# A minibinder against an AsnC family transcriptional regulator

The target is an AsnC family transcriptional regulator from Paracoccaceae.

Target sequence: MRCVFVQFRCQPGQTYEVAEAIYDREVVSELFSTSGDYDLLAKVYIPDGQDVGHYLSDRLFDIPGISRTLTTITFKAF

Starting design, a 69-residue minibinder: SLTITLPKDYSEEQIRRIATRIFNILRNGEEEEVFVTIDADANDPDAMAILDALERAIEELEEEEEEAQ

Backbone model:
Amino acid sequence: MRCVFVQFRCQPGQTYEVAEAIYDREVVSELFSTSGDYDLLAKVYIPDGQDVGHYLSDRLFDIPGISRTLTTITFKAF
Amino acid sequence: SLTITLPKDYSEEQIRRIATRIFNILRNGEEEEVFVTIDADANDPDAMAILDALERAIEELEEEEEEAQ
């Protein structure tokens, strides 16, 4: 199980609707409102054996009202 | 730590080059962590495929080093 961070920019006036949809997908451990260039920050668990990008696109990025995403993954020393 | 923004139009060769750079930075102890970000239009599977290709390239380098030791 891996953890990645995703920030979402939402269409104007749709942040609450997008946040509810994200939460209902039951793939995030935490979801926060943010200010600045993005509206939401999610901590997402990725099951072992899943490709991060494919998983995110399949499970989250089809939600109506998302305009942009910023995905952050981490590589750590052994 | 280091943050690298990954262009969504990278070729496979460019992905392998950046994967090698990240792998060496971590192996040499230059950083404890490297963050990779990709910024995309909503539902841009090509951009997300670039991220997946980077992860696979780094995994391949890790496997090659383990086999060489």
């Amino acid at each position: 199980m891996r953890c990645v961070f995703v920030q979402f920019r939402c269409q104007p006036g749709q942040t609450y609707e997008v946040a509810e949809a994200i939460y209902d997908r039951e793939v995030v451990s935490e979801l926060f409102s943010t200010s600045g260039d993005y509206d939401l920050l999610a901590k997402v668990y990725i099951p072992d054996g899943q490709d991060v990008g494919h998983y995110l696109s399949d499970r989250l990025f089809d939600i109506p009202g998302i305009s942009r995403t910023l995905t952050t993954i981490t590589f750590k020393a052994f | 730590s280091l943050t690298i923004t990954l262009p969504k139009d990278y070729s496979e060769e460019q992905i392998r080059r950046i994967a090698t750079r990240i792998f060496n930075i971590l192996r040499n102890g230059e950083e404890e962590e490297v963050f990779v970000t990709i910024d995309a239009d909503a539902n841009d599977p090509d951009a997300m495929a670039i991220l997946d290709a980077l992860e696979r390239a780094i995994e391949e380098l890790e496997e090659e080093e383990e086999e060489a030791q």

Every structure and every effect on binding described here is a computer prediction; none has been measured in a laboratory.

## 1. F23V

The first mutant carries a single substitution, F23V, in the binder's helix 1. In the starting design, the F23 ring rests against F78, a phenylalanine in a loop near the end of the target chain. Valine is also hydrophobic, but smaller and not aromatic.

The substitution is computed to be unfavorable, so the starting design remains the best design so far. V23 has no lasting contact with the target. The likely reason is size: the shorter side chain no longer fills the space beside F78.

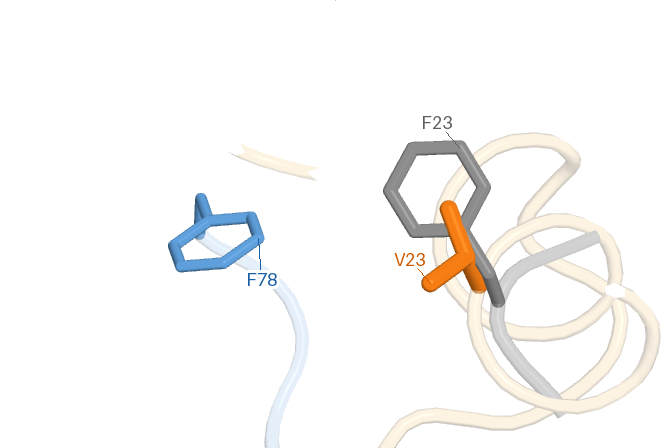
F23V in the binder, shown with target residue F78. Each close-up shows one of several predicted models, with close polar atoms joined by dashes; the text goes by what most predictions agree on, which may be fewer bonds.

## 2. D41A, A42L and I58Y

This mutant combines three substitutions. Binder D41, in strand 2, forms a salt bridge with target R68. A42, in the loop that follows, touches target I66 and S67 and shares a backbone hydrogen bond with S67. I58, in helix 2, lies against target F75.

Predicted affinity decreases, and the best design so far stays as it was. A41 has only slight contact with S67 and R68. L42 reaches F61 and I66 and keeps its backbone bond, while Y58 still meets F75. Losing the negative charge opposite R68 may contribute, but the three changes cannot be separated.

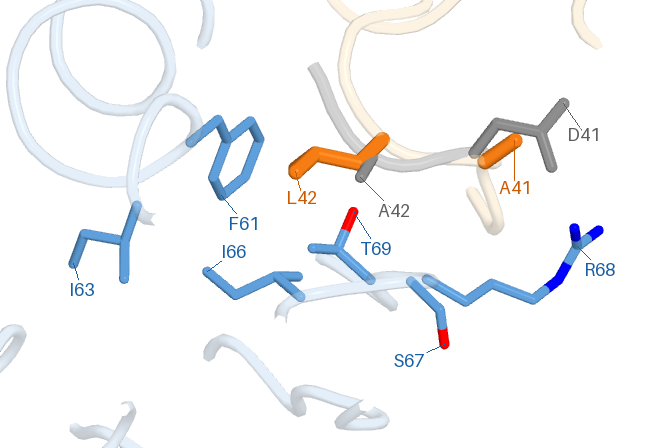
D41A and A42L in the binder, shown with target residues F61, I63, I66, S67, R68 and T69.

## 3. F23I

Position 23 changes again, this time to isoleucine. The starting point is the same: F23 on the binder's helix 1, in contact with target F78. Isoleucine is bulkier than valine but still lacks a ring.

The calculation disfavors this substitution too, and it is not carried forward. I23 makes no stable contact with the target, and binder E62 also loses its contact with F78. With both aliphatic replacements scoring worse than phenylalanine, the aromatic ring itself probably suits F78.

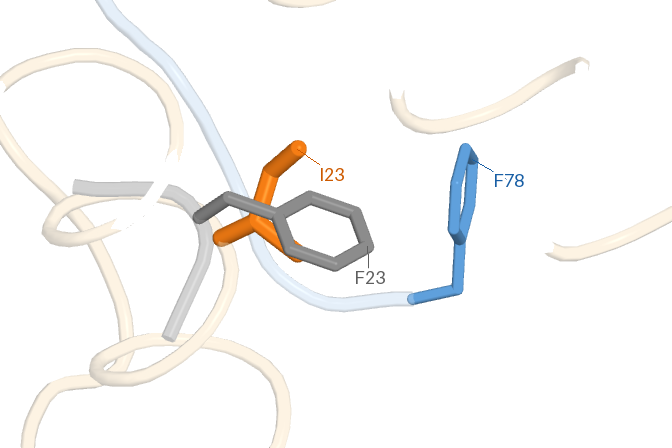
F23I in the binder, shown with target residue F78.

## 4. L26V, E33D and N43H

Here three separate parts of the binder change. L26, on helix 1, covers target F75, K76 and A77. E33, on strand 2, touches T74 and K76 and forms a salt bridge with K76. N43, in a loop, makes only slight contact with target F61.

The mutant is predicted to be strongly destabilized as a complex, and the best design so far does not change. V26 keeps only a light contact with F75, D33 only light ones with F75 and K76, and H43 is no closer to F61 than asparagine was. Both V26 and D33 are shorter than the residues they replace, which probably explains their lost reach, though the loss cannot be assigned to any one substitution.

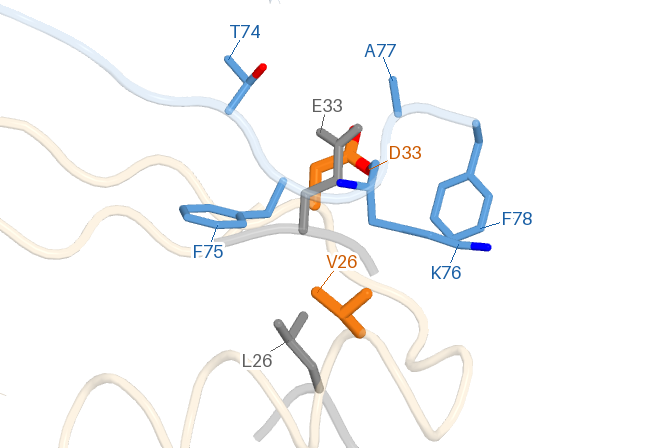
L26V and E33D in the binder, shown with target residues T74, F75, K76, A77 and F78.

## 5. E55M

E55 lies on the binder's helix 2. It forms a salt bridge with target R2 and also touches V52, I73 and F75, so a charged side chain sits among largely hydrophobic neighbors. Methionine removes the charge but keeps a long side chain.

Predicted binding is essentially unchanged, and E55 stays in the best design so far. M55 contacts R2, V52 and I73, but no longer F75. Perhaps the hydrophobic contacts make up for the lost salt bridge.

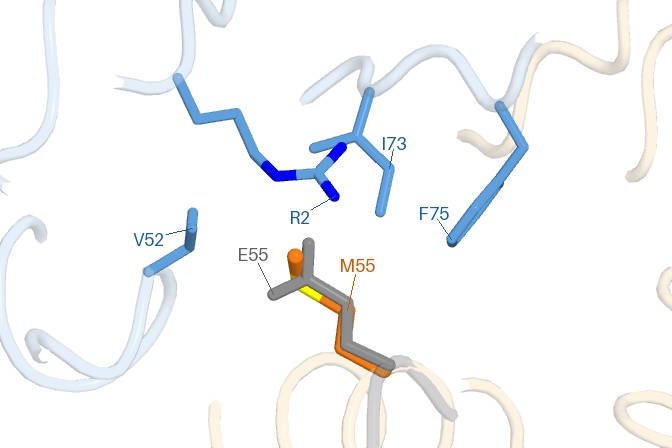
E55M in the binder, shown with target residues R2, V52, I73 and F75.

## 6. I38F, I58V and E65Y

This mutant again combines three substitutions. I38, on strand 2, meets the target through a backbone hydrogen bond with T71, with no side-chain contact evident. I58, on helix 2, lies against target F75. E65, near the end of that helix, has no lasting contact with the target.

The combination is computed to be favorable, and all three substitutions are carried into the new best design so far. F38 keeps the backbone bond, V58 still meets F75, and Y65 gains no clear contact. Several contacts elsewhere are actually lost, including that between binder F23 and target F78. The contacts therefore do not explain the gain, nor show which substitution matters.

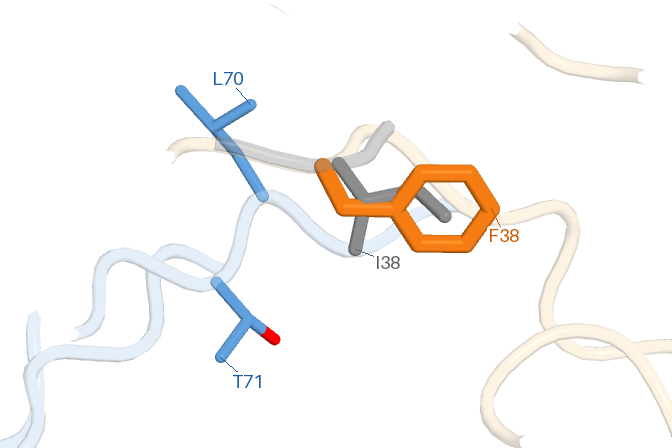
I38F in the binder, shown with target residues L70 and T71.

## 7. F38S

Now F38 alone is replaced, by serine, which is small and polar. In the best design so far, F38 pairs with target T71 through its backbone, and its ring has no listed contact with the target.

Predicted binding is weaker, so phenylalanine stays. S38 keeps the backbone bond, which means that bond cannot account for the difference. The likelier cause is the loss of a large hydrophobic side chain, although its benefit does not appear as a direct target contact.

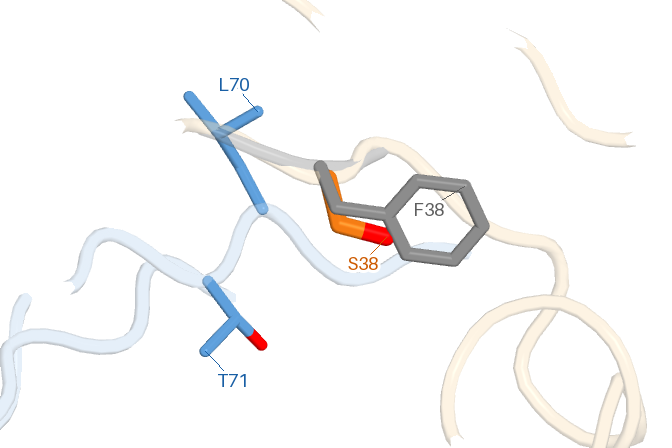
F38S in the binder, shown with target residues L70 and T71.

## 8. E33N, A40G and D52E

Two of these substitutions are on strand 2: E33 touches target T74 and K76, and A40 shares a backbone hydrogen bond with T69. The third is on helix 2, where the D52 side chain hydrogen-bonds to the backbone of target V52, G53 and H54, despite having target D51, another negative charge, close by.

The calculation strongly disfavors this mutant, and the best design so far is kept. The predicted complex is too uncertain for its new contacts to be read, so neither the cause nor the responsible substitution can be identified.

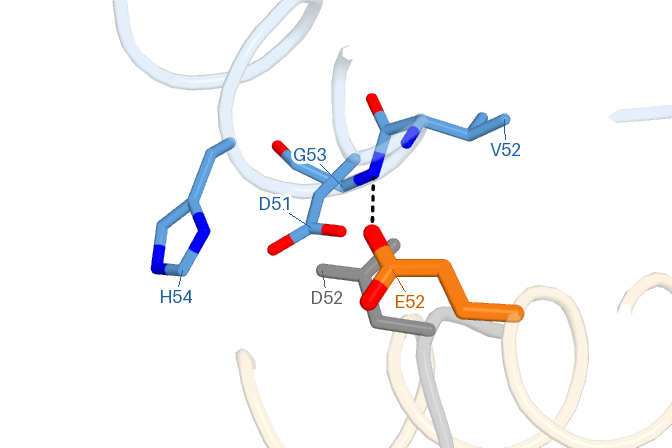
D52E in the binder, shown with target residues D51, V52, G53 and H54.

## 9. F35W, D52E and R56L

D52E returns with two different partners. F35, on the binder's strand 2, lies over target T72 and T74. D52 makes the backbone hydrogen bonds just described, and R56, one helical turn further along, forms a salt bridge with target D51.

Predicted affinity drops sharply, and none of the three is kept. W35 still covers T72 and T74. E52, however, touches only D51 and has lost all its hydrogen bonds to the target backbone, while L56 makes no lasting contact. Those lost polar interactions are a plausible cause, but this mutant does not separate them.

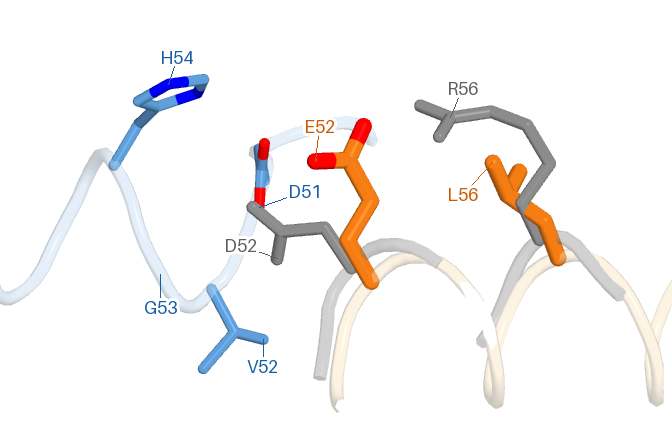
D52E and R56L in the binder, shown with target residues D51, V52, G53 and H54.

## 10. V36Y

V36 is near the middle of the binder's strand 2. Its backbone hydrogen-bonds with target I73, and its small hydrophobic side chain rests on F75. Tyrosine is much larger and carries a polar hydroxyl group.

This single substitution is predicted to destabilize the complex severely, so V36 remains. The model gives no reliable placement for the mutant, and its contacts cannot be compared. Tyrosine's extra bulk may simply not fit here.

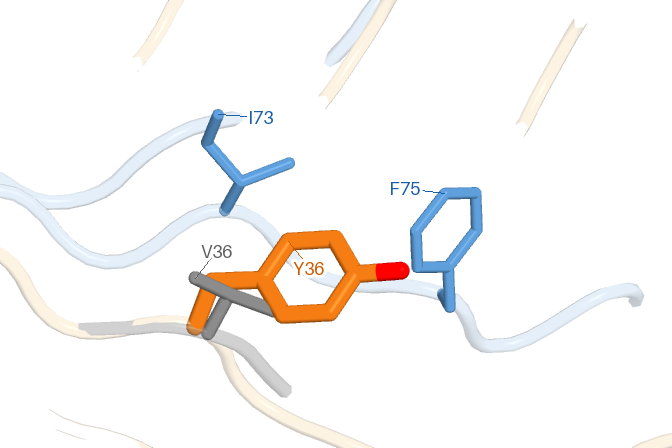
V36Y in the binder, shown with target residues I73 and F75.

## 11. E55I

Position 55 on helix 2 is revisited. In the best design so far, E55 forms a salt bridge with target R2 and touches I73 and F75. Isoleucine gives up the charge for a compact, branched hydrophobic side chain.

The substitution is favored by the calculation, and E55I joins the best design so far. I55 contacts target V52 and I73, and binder F23 again touches F78. A hydrophobic residue probably suits V52 and I73 better than a charged one. Methionine brought no such gain, but it was tried in the starting design, so the two are not directly comparable.

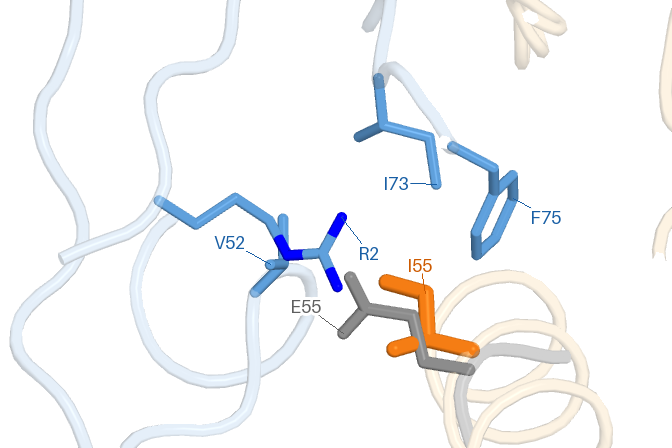
E55I in the binder, shown with target residues R2, V52, I73 and F75.

## 12. F38L, N43G and P45Q

F38 pairs with target T71 through its backbone. Nearby, N43 in the loop touches target F61 and D62, and P45, at the start of helix 2, touches S57.

Predicted binding hardly moves, and the best design so far is retained. L38 keeps the backbone bond, G43 has no lasting contact, and Q45 only grazes S57. Leucine, unlike serine, keeps position 38 hydrophobic, which may help explain the small effect, though opposing effects among the three could also cancel.

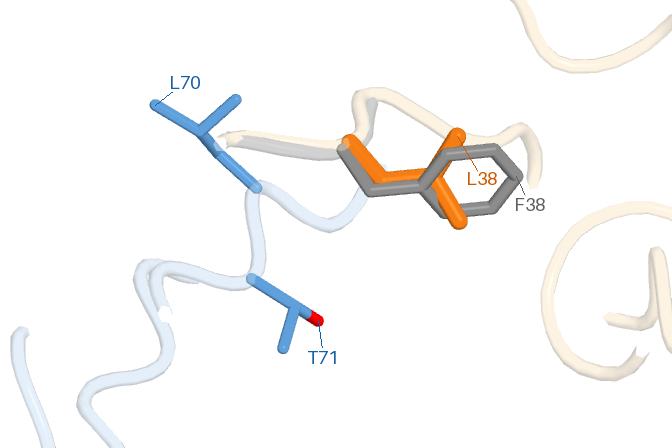
F38L in the binder, shown with target residues L70 and T71.

## 13. D52E

This time D52E stands alone. D52 on helix 2 contacts target D51 and G53, and its side chain hydrogen-bonds to the backbone of V52, G53 and H54. Glutamate has the same charge and is one carbon longer.

Even so, predicted binding is far weaker, and aspartate stays. E52 keeps the bonds to V52 and G53 but loses the one to H54. Since the charge is unchanged, the added length is the likely problem. On its own, the substitution is enough for a large predicted loss, which fits the two earlier mutants that contained it.

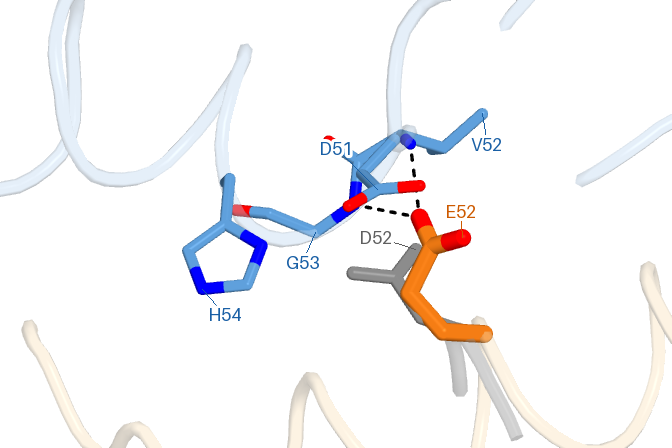
D52E in the binder, shown with target residues D51, V52, G53 and H54.

## 14. R27Y, D41S and M48F

R27, on helix 1, touches target F78. D41, on strand 2, forms a salt bridge with R68. M48, on helix 2, lies against G53 and F61.

Together, the three substitutions are computed to be highly unfavorable, leaving the best design so far in place. Y27 still meets F78, F48 still meets G53 and F61, and S41 replaces the salt bridge with a hydrogen bond to R68. Loss of charge at position 41 may play a part, but the contacts do not account for so large a drop.

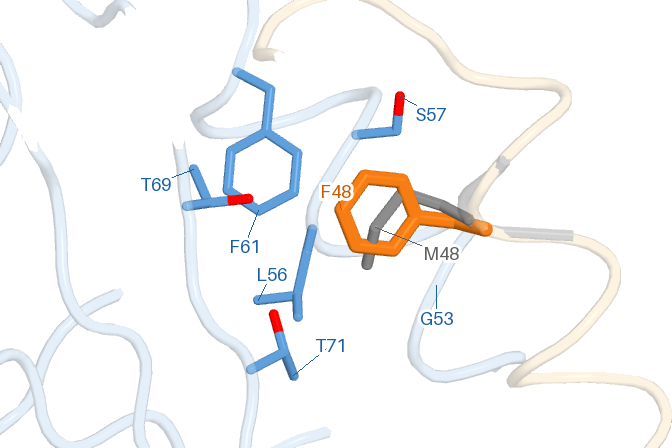
M48F in the binder, shown with target residues G53, L56, S57, F61, T69 and T71.

## 15. E59K

E59, on the binder's helix 2, forms a salt bridge with target R2. Lysine reverses the charge, placing a positive residue where a negative one had faced arginine.

Surprisingly, predicted affinity stays about level, and E59 is kept. K59 makes no lasting target contact, and the salt bridge between binder D41 and target R68 also disappears from the model. The salt bridge with R2 therefore seems to contribute little to the predicted binding.

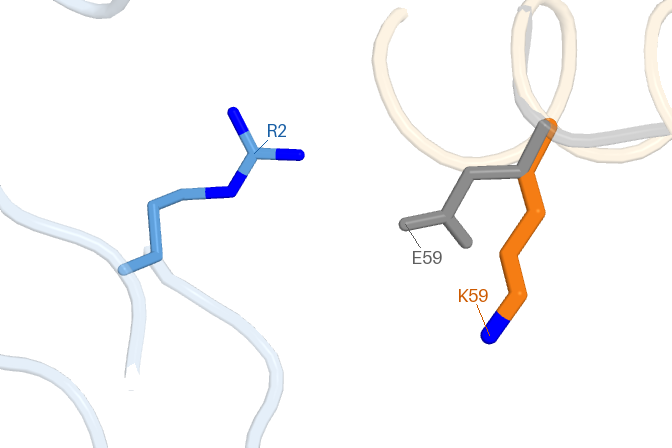
E59K in the binder, shown with target residue R2.

## 16. V34I

V34, on strand 2, shares a backbone hydrogen bond with target F75. Isoleucine is slightly larger and equally hydrophobic.

The calculation finds no meaningful difference, so valine remains. I34 keeps the backbone bond, while binder N43 loses its contacts with target F61 and D62. So conservative a change, with the main bond intact, would be expected to matter little.

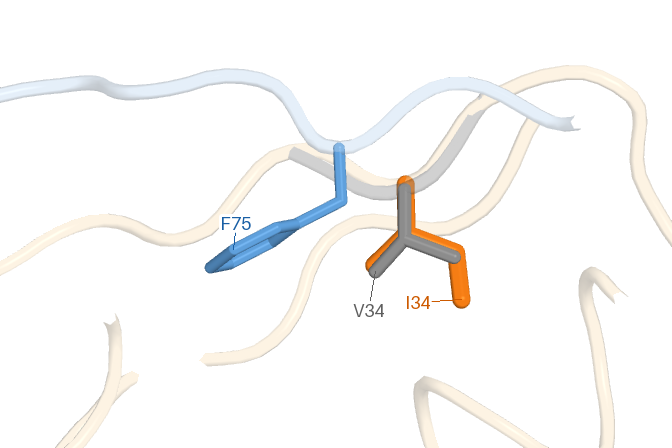
V34I in the binder, shown with target residue F75.

## 17. R56L

R56L is now tested alone. In the best design so far, R56 on helix 2 makes only slight contact with target D51, despite their opposite charges.

Predicted binding is again nearly unchanged, and R56 stays. L56 has no lasting contact with the target. With so little contact to lose, a small effect is unsurprising. It also suggests that R56L was not the main cause of the large loss seen when it accompanied D52E and F35W.

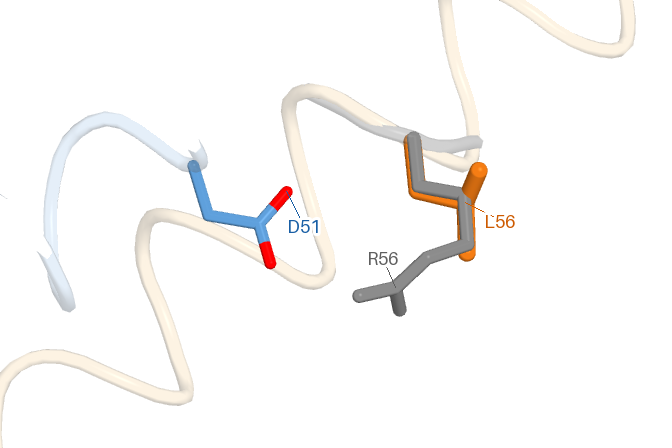
R56L in the binder, shown with target residue D51.

## The final design

The best design overall carries I38F, E55I, I58V and E65Y, and its predicted binding is far stronger than that of the starting design.

Final design: SLTITLPKDYSEEQIRRIATRIFNILRNGEEEEVFVTFDADANDPDAMAILDALIRAVEELEEEYEEAQ

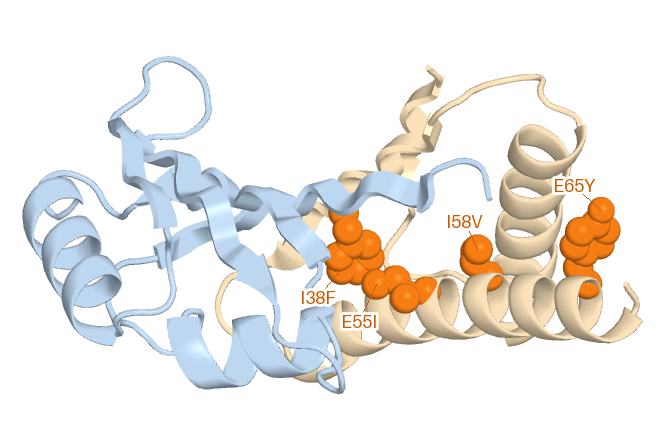
The whole final complex, with the target in pale blue, the binder in pale orange and the side chains that differ from the start as orange spheres.

## What this target wants from a binder

The predictions favor a binder strand that pairs with the target strand running from T69 to F75, flanked by two helices that cover its hydrophobic residues. On the binder's strand 2, position 36 should stay small and hydrophobic, since tyrosine there is severely unfavorable. Position 34 accepts valine or isoleucine. Position 38 favors a hydrophobic residue over serine, although the advantage of phenylalanine over the original isoleucine was never isolated.

On helix 1, position 23 calls for an aromatic residue beside target F78; valine and isoleucine both fall short. L26 covers F75, K76 and A77, and shortening it was harmful only in a mutant with other changes, so its own importance is likely but unproven.

On helix 2, D52 is the most exacting polar position. Its side chain bonds to the target backbone around V52 to H54, and even glutamate is predicted to cost a great deal. Position 55, facing V52 and I73, favors isoleucine over glutamate.

Charge at the edges deserves less confidence. Altering E59 or R56 alone changes little. Both mutants that replaced D41 are worse, but each also carried other substitutions. What the predictions most clearly advise against is bulk at position 36, extra length at position 52, and the loss of the aromatic ring at position 23.